# Mutating a nanobody against a Bifidobacterium DUF3310 domain-containing protein

Target, a DUF3310 domain-containing protein from Bifidobacterium: MSSDADPVEHPAHYELSHPGLECIDLTAGMSFCMGNAVKYVWRYRSKNKPVEDLRKSLWYTHYAENRNEPVALTCRQLGIINALQHQSQTEQYEFQFWNALRFGDYPKMCRAIAMMIRLAEGKNIDDINQELES

Starting nanobody, numbered sequentially along the chain: QGQLVESGGGLVQPGGSLRLSCADAGSIFSIYFVAWYRQAPGKERELVARIIPGGSIKYADFVKGRFTISRDNAKSTLYLQMNSLKPEDTAMYYCARGYLPDDPSFAYWGQGTRVTVSA

The predicted pose of the binder on its target:
Amino acid sequence: MSSDADPVEHPAHYELSHPGLECIDLTAGMSFCMGNAVKYVWRYRSKNKPVEDLRKSLWYTHYAENRNEPVALTCRQLGIINALQHQSQTEQYEFQFWNALRFGDYPKMCRAIAMMIRLAEGKNIDDINQELES
Amino acid sequence: QGQLVESGGGLVQPGGSLRLSCADAGSIFSIYFVAWYRQAPGKERELVARIIPGGSIKYADFVKGRFTISRDNAKSTLYLQMNSLKPEDTAMYYCARGYLPDDPSFAYWGQGTRVTVSA
């Protein structure tokens, strides 16, 4: 159970998170920042430190926002995002993240990740809404 | 783009006043927490004041009513009115914005404006 000798990132983290989908098929061709941002949202529930992964995702997403990076998605990538939204229908803020990614909406992506972080920290949803809405 | 630009710092005598500004043209300020931090030489950066999207404001204890934070969302500008300035207020003052008010390490930061309070 303790074999960390794989020469590449643990592929199981990505497959177990979203069965039948491959993270690389979405992230390939994205910028460094957005590829990492997506990777961390994709896998955080399969990792020992889910809040840490989500914070990394937020950092990369916010960095991309501040650089005004374009988000250009192929039809294949949009198809993968559609599948991710379907798999995430019971996870409100994950659903919102994938939806925002489809439209390149950085503020909505960042707010969705921030909500996921607060939930993973065990905070009450009403308190979270007060922190993140105007 | 999205670059925070602080201004309004300078040299001032004890008891004086300064008004700091932080501009972020092209951003929708209302979606962020916004804050002023300061850092004196050899010290850690510390919160001065912050506003969250819902409008709640927090001041550091050392402010003691001397400073007022405000924002103008239409101009994407954050202000810090500093009155009754003391030598211990001498520091670089930084503007910050982000999505996690409890963890500013993930915020976007300006370059800072220097405030020097000396007789």

Every structure and outcome here comes from computation, and none was measured.

1. The binder with Ile52→Ala and Pro53→Ile was predicted to underperform the baseline, at this point the starting nanobody. In CDR2, Ile52 had only grazed target Gln130 and Glu131, while Pro53 had rested against Leu132 and Ser134 at the target's C-terminal end. The variant had no reliable binding pose, so there were no new contacts to compare, and the decline could not be assigned to either mutation.

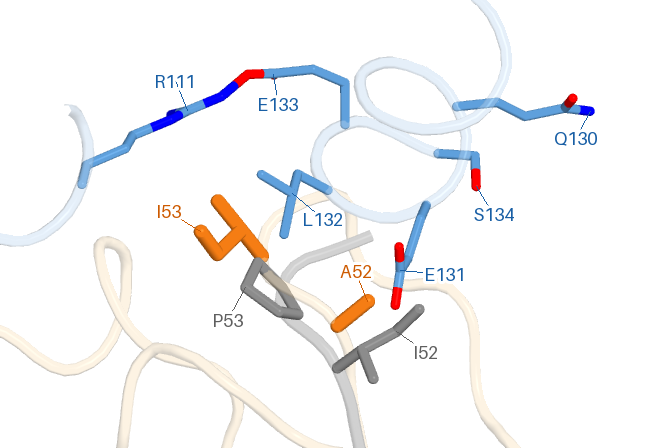
Ile52→Ala and Pro53→Ile near target Gln130 to Ser134, with old side chains in gray, new ones in orange and target residues in blue. These views use one predicted model apiece and draw its polar contacts as dashes; some don't hold up in repeat predictions, and the text doesn't count them.

2. Pro104→Arg in the binder, compared with the baseline, produced looser predicted binding. This CDR3 proline had made no consistent contact with the target, yet with arginine there the nanobody could not be placed with confidence. The contacts did not explain this, though proline restricts the backbone and may have helped shape this version of the loop.

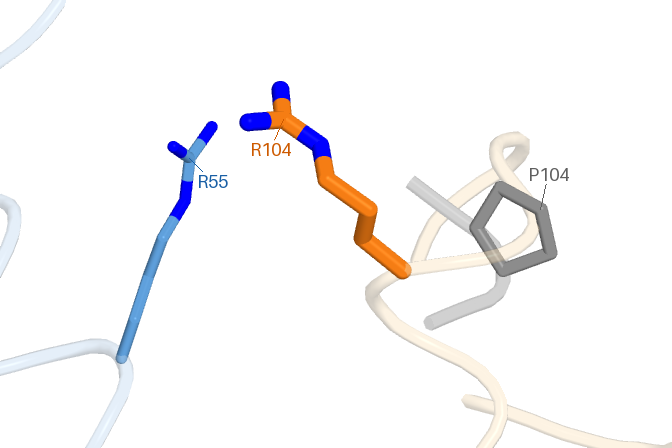
Pro104→Arg, overlaid on the earlier pose, beside target Arg55.

3. In silico, the affinity of the variant with Pro53→Tyr, Gly54→Lys and Asp103→Trp declined relative to the baseline. Pro53 had lain against target Leu132 and Ser134, Gly54 had shared a backbone hydrogen bond with target Glu133, and Asp103 in CDR3 had formed a salt bridge with target Arg55. All three side chains grew and the negative charge disappeared, any of which might explain why no convincing complex emerged.

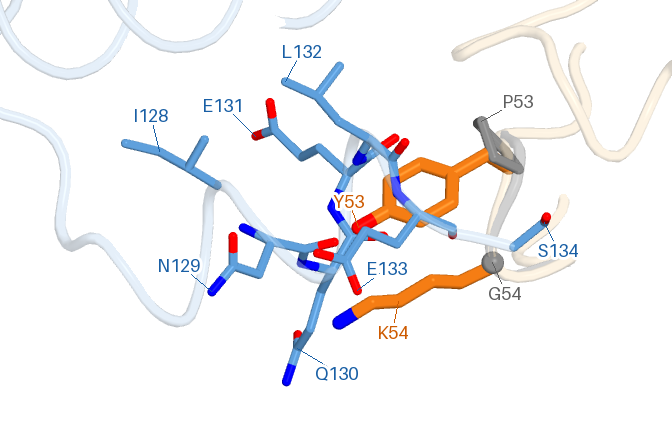
Pro53→Tyr and Gly54→Lys, overlaid on the earlier pose, along target Ile128 to Ser134.

4. The binder with Pro53→Ile alone fell short of the baseline in predicted affinity. The packing against target Leu132 and Ser134 gave way to an uncertain pose, so this half of variant 1 was harmful by itself. Isoleucine is also hydrophobic, which suggested that proline's compact ring or its hold on the CDR2 backbone was what mattered.

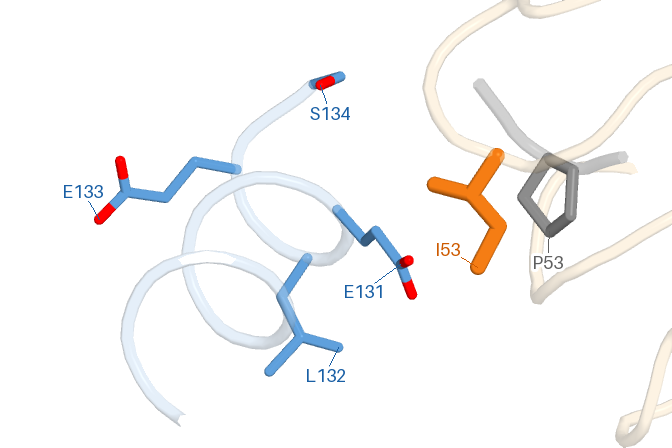
Pro53→Ile beside target Glu131 to Ser134.

5. Tyr99→Phe with Asp103→Ala produced far looser computed binding than the baseline. Tyr99 in CDR3 had sat against target His62, Cys110 and Arg111 and hydrogen-bonded to Glu65, while Asp103 had paired with target Arg55. Phenylalanine lacks the hydroxyl and alanine the carboxylate, so two polar links were removed at once, and no dependable pose remained.

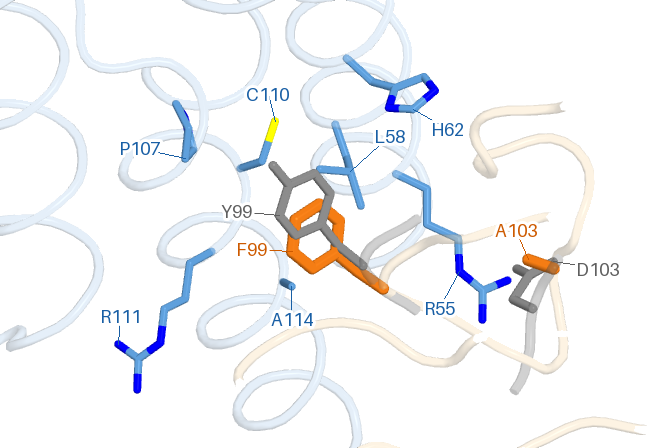
Tyr99→Phe and Asp103→Ala with target Arg55, His62, Cys110 and Arg111.

6. In silico, the affinity of the variant with Ile52→Ala and Ser105→Gly improved over the baseline, and both mutations were carried forward. Their own contacts were faint: Ala52 brushed target Glu131, and Gly105 in CDR3 brushed target Arg55, where serine had had no regular partner. Elsewhere, binder Phe33 settled against target Glu131 and Leu132, and binder Arg97 gained a hydrogen bond to target His62. In exchange, Pro53 left target Ser134, and target Arg55 lost its contacts with binder Asp103 and Phe106. The smaller residues plausibly let the nanobody reseat itself, though neither was tested alone.

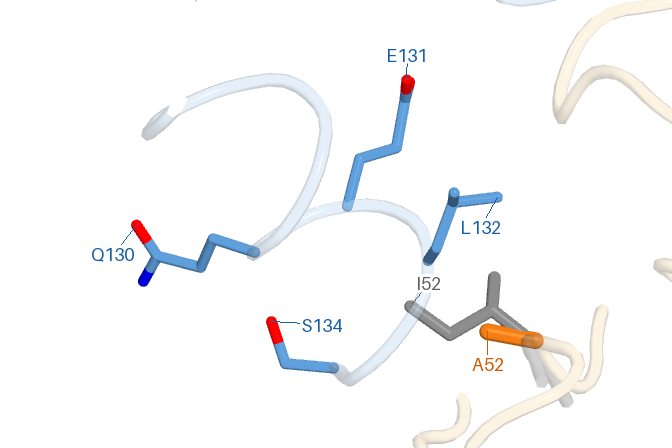
Ile52→Ala near target Gln130, Glu131, Leu132 and Ser134.

7. The binder with Gly54→Pro and Tyr108→His was predicted to underperform the new baseline by a wide margin. Gly54's backbone had by then been hydrogen-bonding to that of target Leu132, and Tyr108, at the end of CDR3, had leaned on target Asn66. The variant could not be positioned reliably. Proline has no amide hydrogen and cannot adopt many of glycine's backbone angles, making it a reasonable suspect, although the histidine may have contributed.

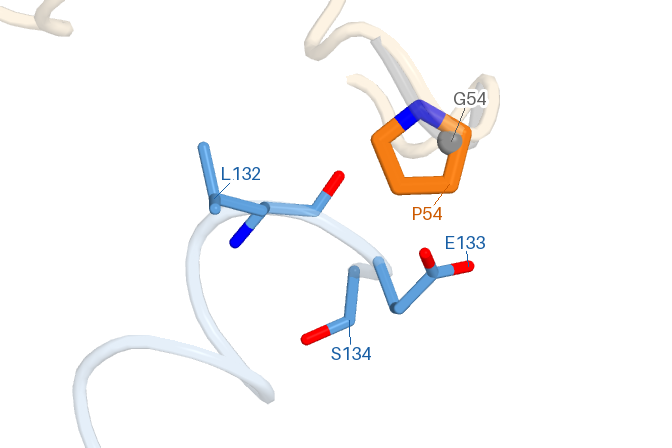
Gly54→Pro, overlaid on the earlier pose, next to target Leu132, Glu133 and Ser134.

8. Ile31→Met with Ser56→Thr produced predicted binding about equivalent to the baseline, and neither was kept. In CDR1, Met31 preserved isoleucine's contact with target Pro107 and its backbone hydrogen bond to target Arg111, and added packing against that arginine. In CDR2, Thr56 lay against target Ser134 just as serine had. Both swaps conserved the side chain's character, and the extra contact brought no evident benefit.

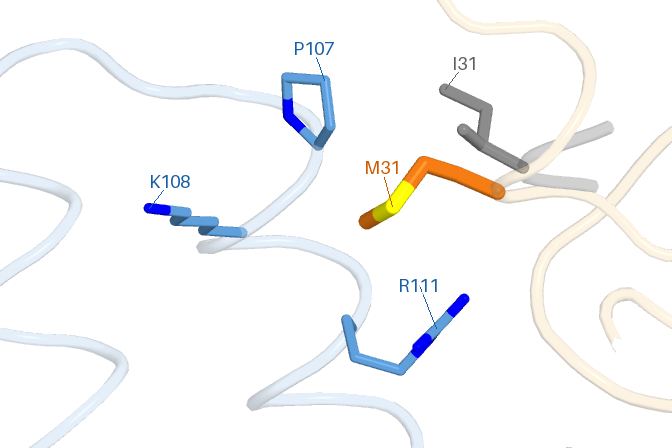
Ile31→Met with target Pro107, Lys108 and Arg111.

9. In silico, the affinity of the Pro104→Arg variant, now in the Ala52 and Gly105 background, was on par with the baseline, so proline stayed. Where proline had only skimmed target Arg55, arginine packed against it and formed a salt bridge with target Glu52. That gain may have been offset by bringing two positive charges together, and by binder Tyr99 losing its packing against target Arg111.

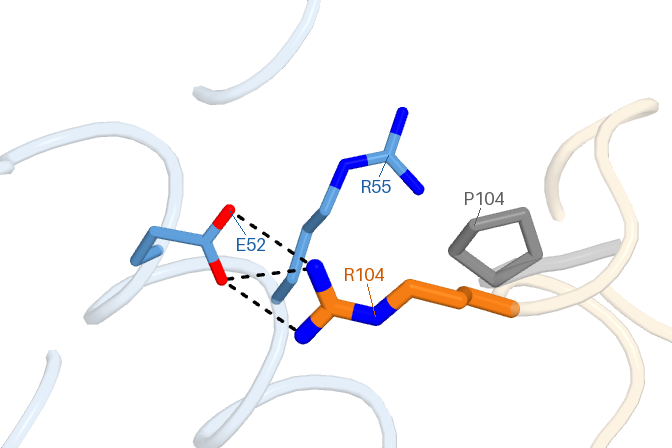
Pro104→Arg with target Glu52 and Arg55.

10. The binder with Phe33→Glu, Tyr99→Asn and Leu100→Val trailed the baseline badly in modelled affinity. Tyr99 had been nestled among target Leu58, His62, Pro107, Cys110 and Arg111, and Leu100 against target Leu58, Ala114, Ile117 and Arg118. No credible pose was found with the shorter replacements, which probably could not fill that space. The CDR1 mutation also put an acid where Phe33 had touched target Glu131, a possible source of repulsion.

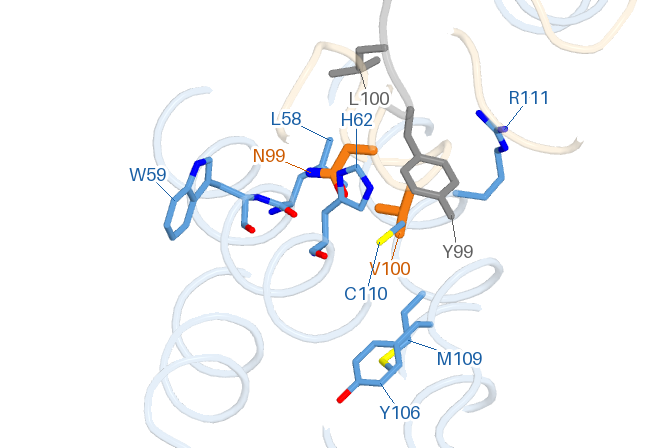
Tyr99→Asn and Leu100→Val, overlaid on the earlier pose, near target Leu58, His62, Cys110 and Arg111.

11. Gly98→Gln, Leu100→Met and Gly105→Tyr together produced much looser predicted binding than the baseline. The two CDR3 glycines had made only glancing contact, with target His62 and Arg55 respectively, while Leu100 had covered the patch around target Leu58 and Ala114. The variant's placement was uncertain. New side chains at the glycines may have crowded the loop, or methionine may have fitted the patch less well than branched leucine.

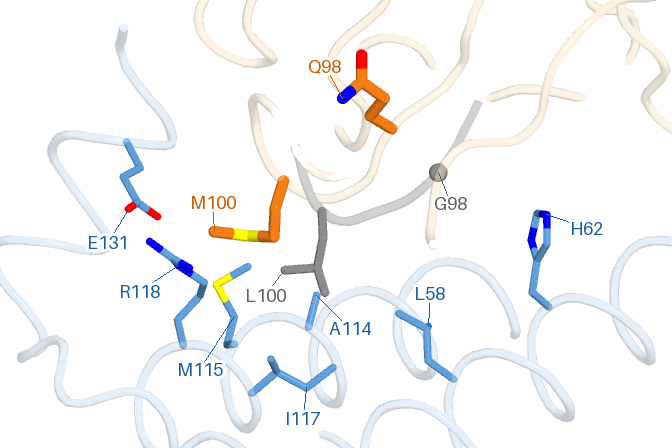
Gly98→Gln and Leu100→Met near target Leu58, His62, Ala114, Ile117 and Arg118.

12. In silico, the Phe106→Gly variant's affinity improved over the baseline, and the mutation was kept. Since losing target Arg55 in variant 6, this CDR3 phenylalanine had had no stable partner on the target. Glycine made only light contact with target Trp59 and His62, while binder Tyr99 and Leu100 stopped packing against target Arg111 and Arg118, respectively. The contacts did not account for the gain; perhaps shedding an idle ring let the loop sit more comfortably.

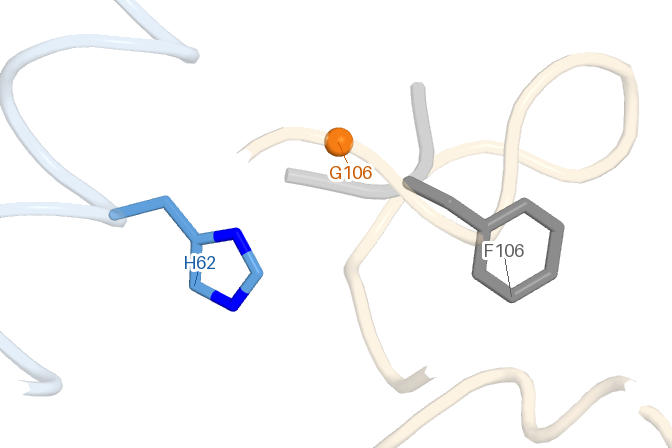
Phe106→Gly beside target His62.

13. The binder with Pro104→Arg, this time alongside Gly106, was predicted to outbind the baseline and replaced it. Proline had had no lasting target contact, whereas Arg104 lay against target Arg55 and made a backbone hydrogen bond to it despite their like charges. Binder Ala52 closed in on target Glu131, Gly54 switched its backbone bond from target Leu132 to Glu131, and Leu100 regained target Arg118. The same mutation had now been harmful, neutral and helpful in turn, possibly because the glycines accumulating next door let the loop accommodate it.

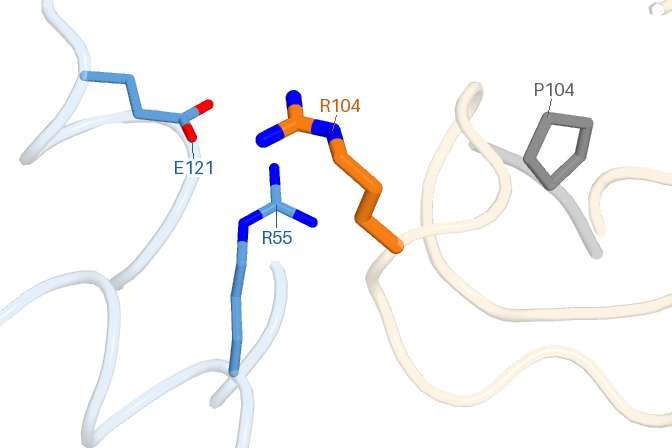
Pro104→Arg with target Arg55 and Glu121, the earlier binder overlaid on the variant's pose.

14. Gly54→Ser in the binder, compared with the baseline, produced far looser modelled binding. Serine touched target Glu133, but the backbone hydrogen bond to target Glu131 was gone, as was binder Ala52's packing against that residue. Such a large penalty for so small a side chain suggested that this CDR2 turn needed glycine's backbone freedom or its close approach to the target.

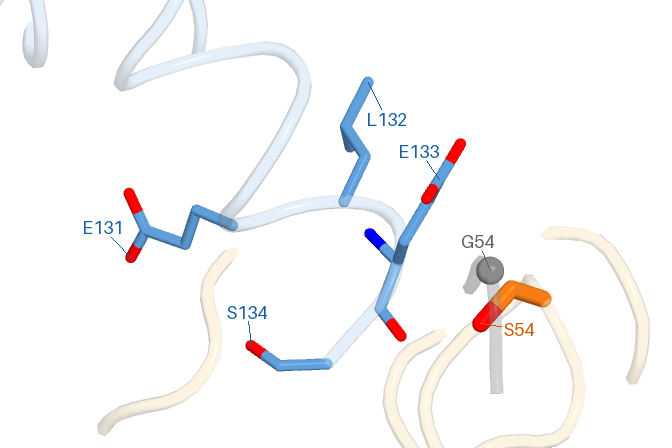
Gly54→Ser along target Glu131 to Ser134.

15. In silico, the Tyr99→Phe variant's affinity declined steeply relative to the baseline. Tyrosine had fitted among target Leu58, His62, Glu65, Pro107 and Cys110 and hydrogen-bonded to Glu65. Removing only its hydroxyl left no trustworthy pose. This pointed to the bond with the glutamate as a key anchor, one that an aromatic ring alone could not replace.

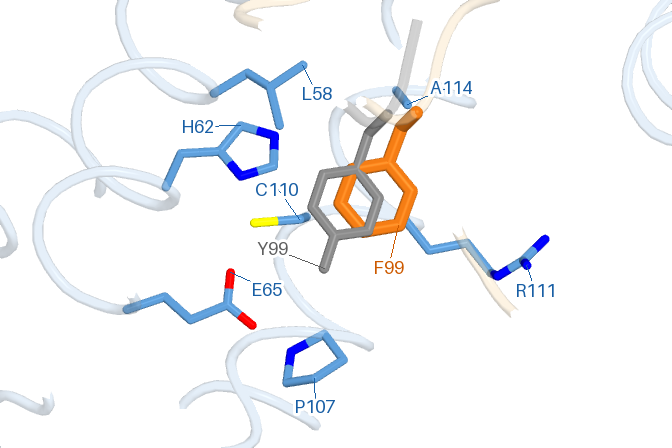
Tyr99→Phe among target Leu58, His62, Glu65, Pro107 and Cys110.

16. The binder with Gly54→Ser and Ser56→Arg was expected to bind far more weakly than the baseline. Gly54 had held the backbone of target Glu131, a residue Ser56 had only just reached. Arginine could in principle pair with the acidic residues along this end of the target, but no well-defined complex appeared, and it did not rescue the serine at position 54.

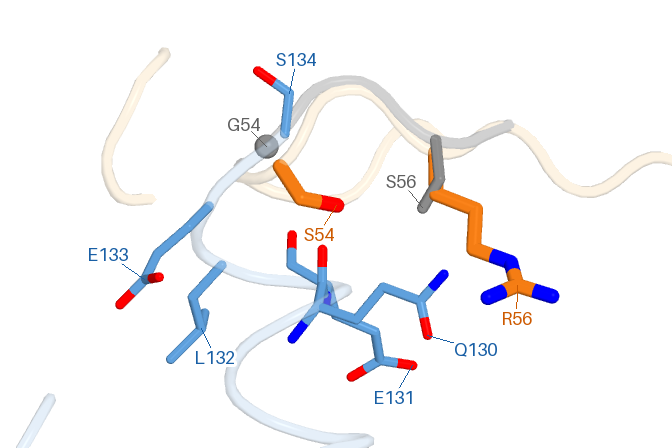
Gly54→Ser and Ser56→Arg, overlaid on the earlier pose, along target Gln130 to Ser134.

17. Tyr32→Trp, Arg97→Trp and Tyr108→Met produced much looser computed binding than the baseline. In CDR1, Tyr32 had touched target His62 and hydrogen-bonded to Glu65, whereas Trp32 lay against target Arg111, Met115 and Leu132. In CDR3, Arg97's hydrogen bonds to target His62 and Asn66 gave way to a marginal contact with His62, and Met108 only grazed those two where tyrosine had packed against Asn66. Binder Ile31 and Phe33 also lost contacts, although CDR2 gained some. New packing apparently could not make up for the lost polar network, but the mutations' individual shares were unresolved.

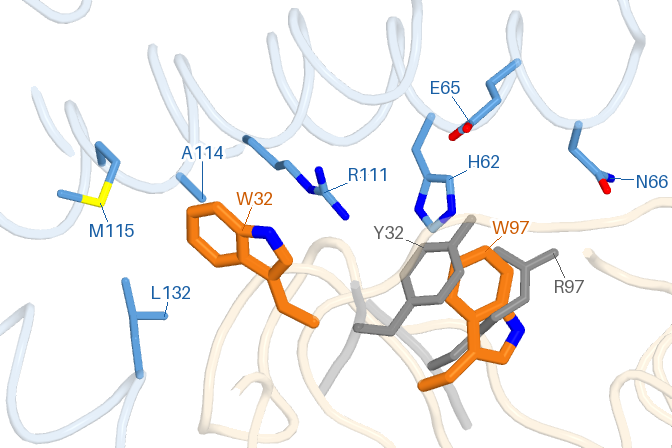
Tyr32→Trp and Arg97→Trp with target His62, Glu65, Asn66, Arg111, Met115 and Leu132.

18. In silico, the affinity of the variant with Phe33→Tyr, Ala107→Val and Tyr108→Ile improved over the baseline, and all three were kept. Phe33 had simply rested on target Glu131, while Tyr33 hydrogen-bonded to target Arg118 and Glu131 and packed against Glu131 and Leu132. Ile108 kept the contact with target Asn66 and added His62, whereas Val107 lost alanine's faint touch on that histidine. Gly2 in the binder's framework also gained backbone hydrogen bonds to target Asn66. The new hydroxyl was an appealing explanation, but no variant isolated it.

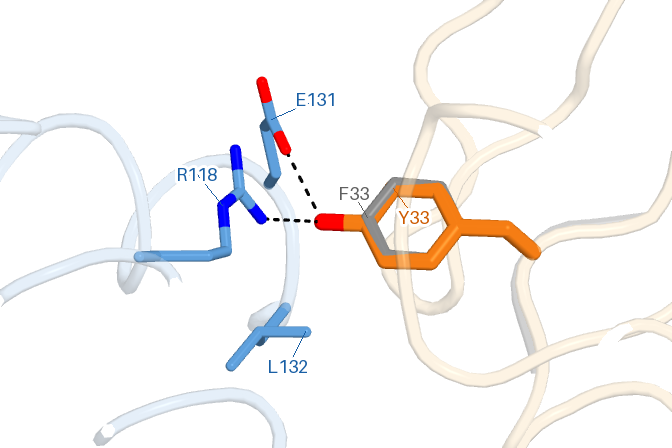
Phe33→Tyr with target Arg118, Glu131 and Leu132.

Variant 18 was the best design overall and was predicted to bind far better than the starting nanobody. It carried Phe33→Tyr, Ile52→Ala, Pro104→Arg, Ser105→Gly, Phe106→Gly, Ala107→Val and Tyr108→Ile, and its interface was modelled with confidence.

Final sequence: QGQLVESGGGLVQPGGSLRLSCADAGSIFSIYYVAWYRQAPGKERELVARIAPGGSIKYADFVKGRFTISRDNAKSTLYLQMNSLKPEDTAMYYCARGYLPDDRGGVIWGQGTRVTVSA

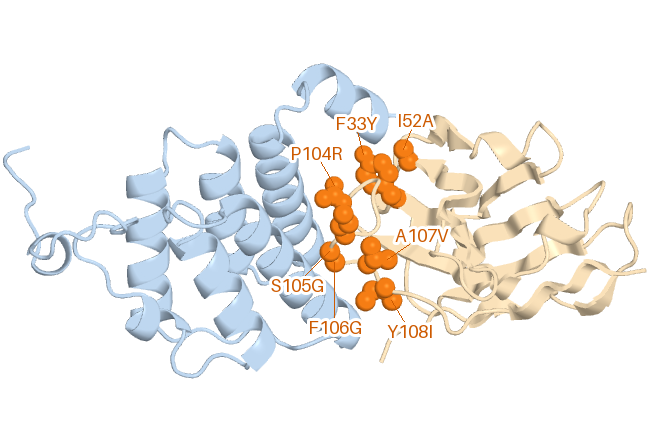
The whole final complex, with the target in pale blue, the binder in pale orange and side chains that differ from the start as orange spheres.

Against this target, the predictions favored a CDR3 that combined hydrophobic packing with well-placed hydrogen bonds on the helices. Binder Tyr99 needed its hydroxyl, directed at target Glu65, and Leu100 beside it covered target Leu58, Ala114, Ile117 and Arg118. Binder Tyr32 and Arg97 supplied polar partners for target His62, Glu65 and Asn66, Ile108 packed alongside, and Tyr33 linked target Arg118 and Glu131. Apart from Tyr99, these positions were changed only in combination, so their individual requirements were less certain.

At the target's C-terminal end, the models preferred a compact CDR2, with alanine at 52, proline at 53 against target Leu132, and glycine at 54 for backbone pairing. Near target Arg55 they preferred glycines at binder positions 105 and 106, and arginine at 104 helped only once both were present. The changes to avoid, on these predictions, were removing the Tyr99 hydroxyl, giving position 54 a side chain, replacing Pro53, and combinations that shrank the residues at 99 and 100 or traded the hydrogen bonds at 32 and 97 for bulk.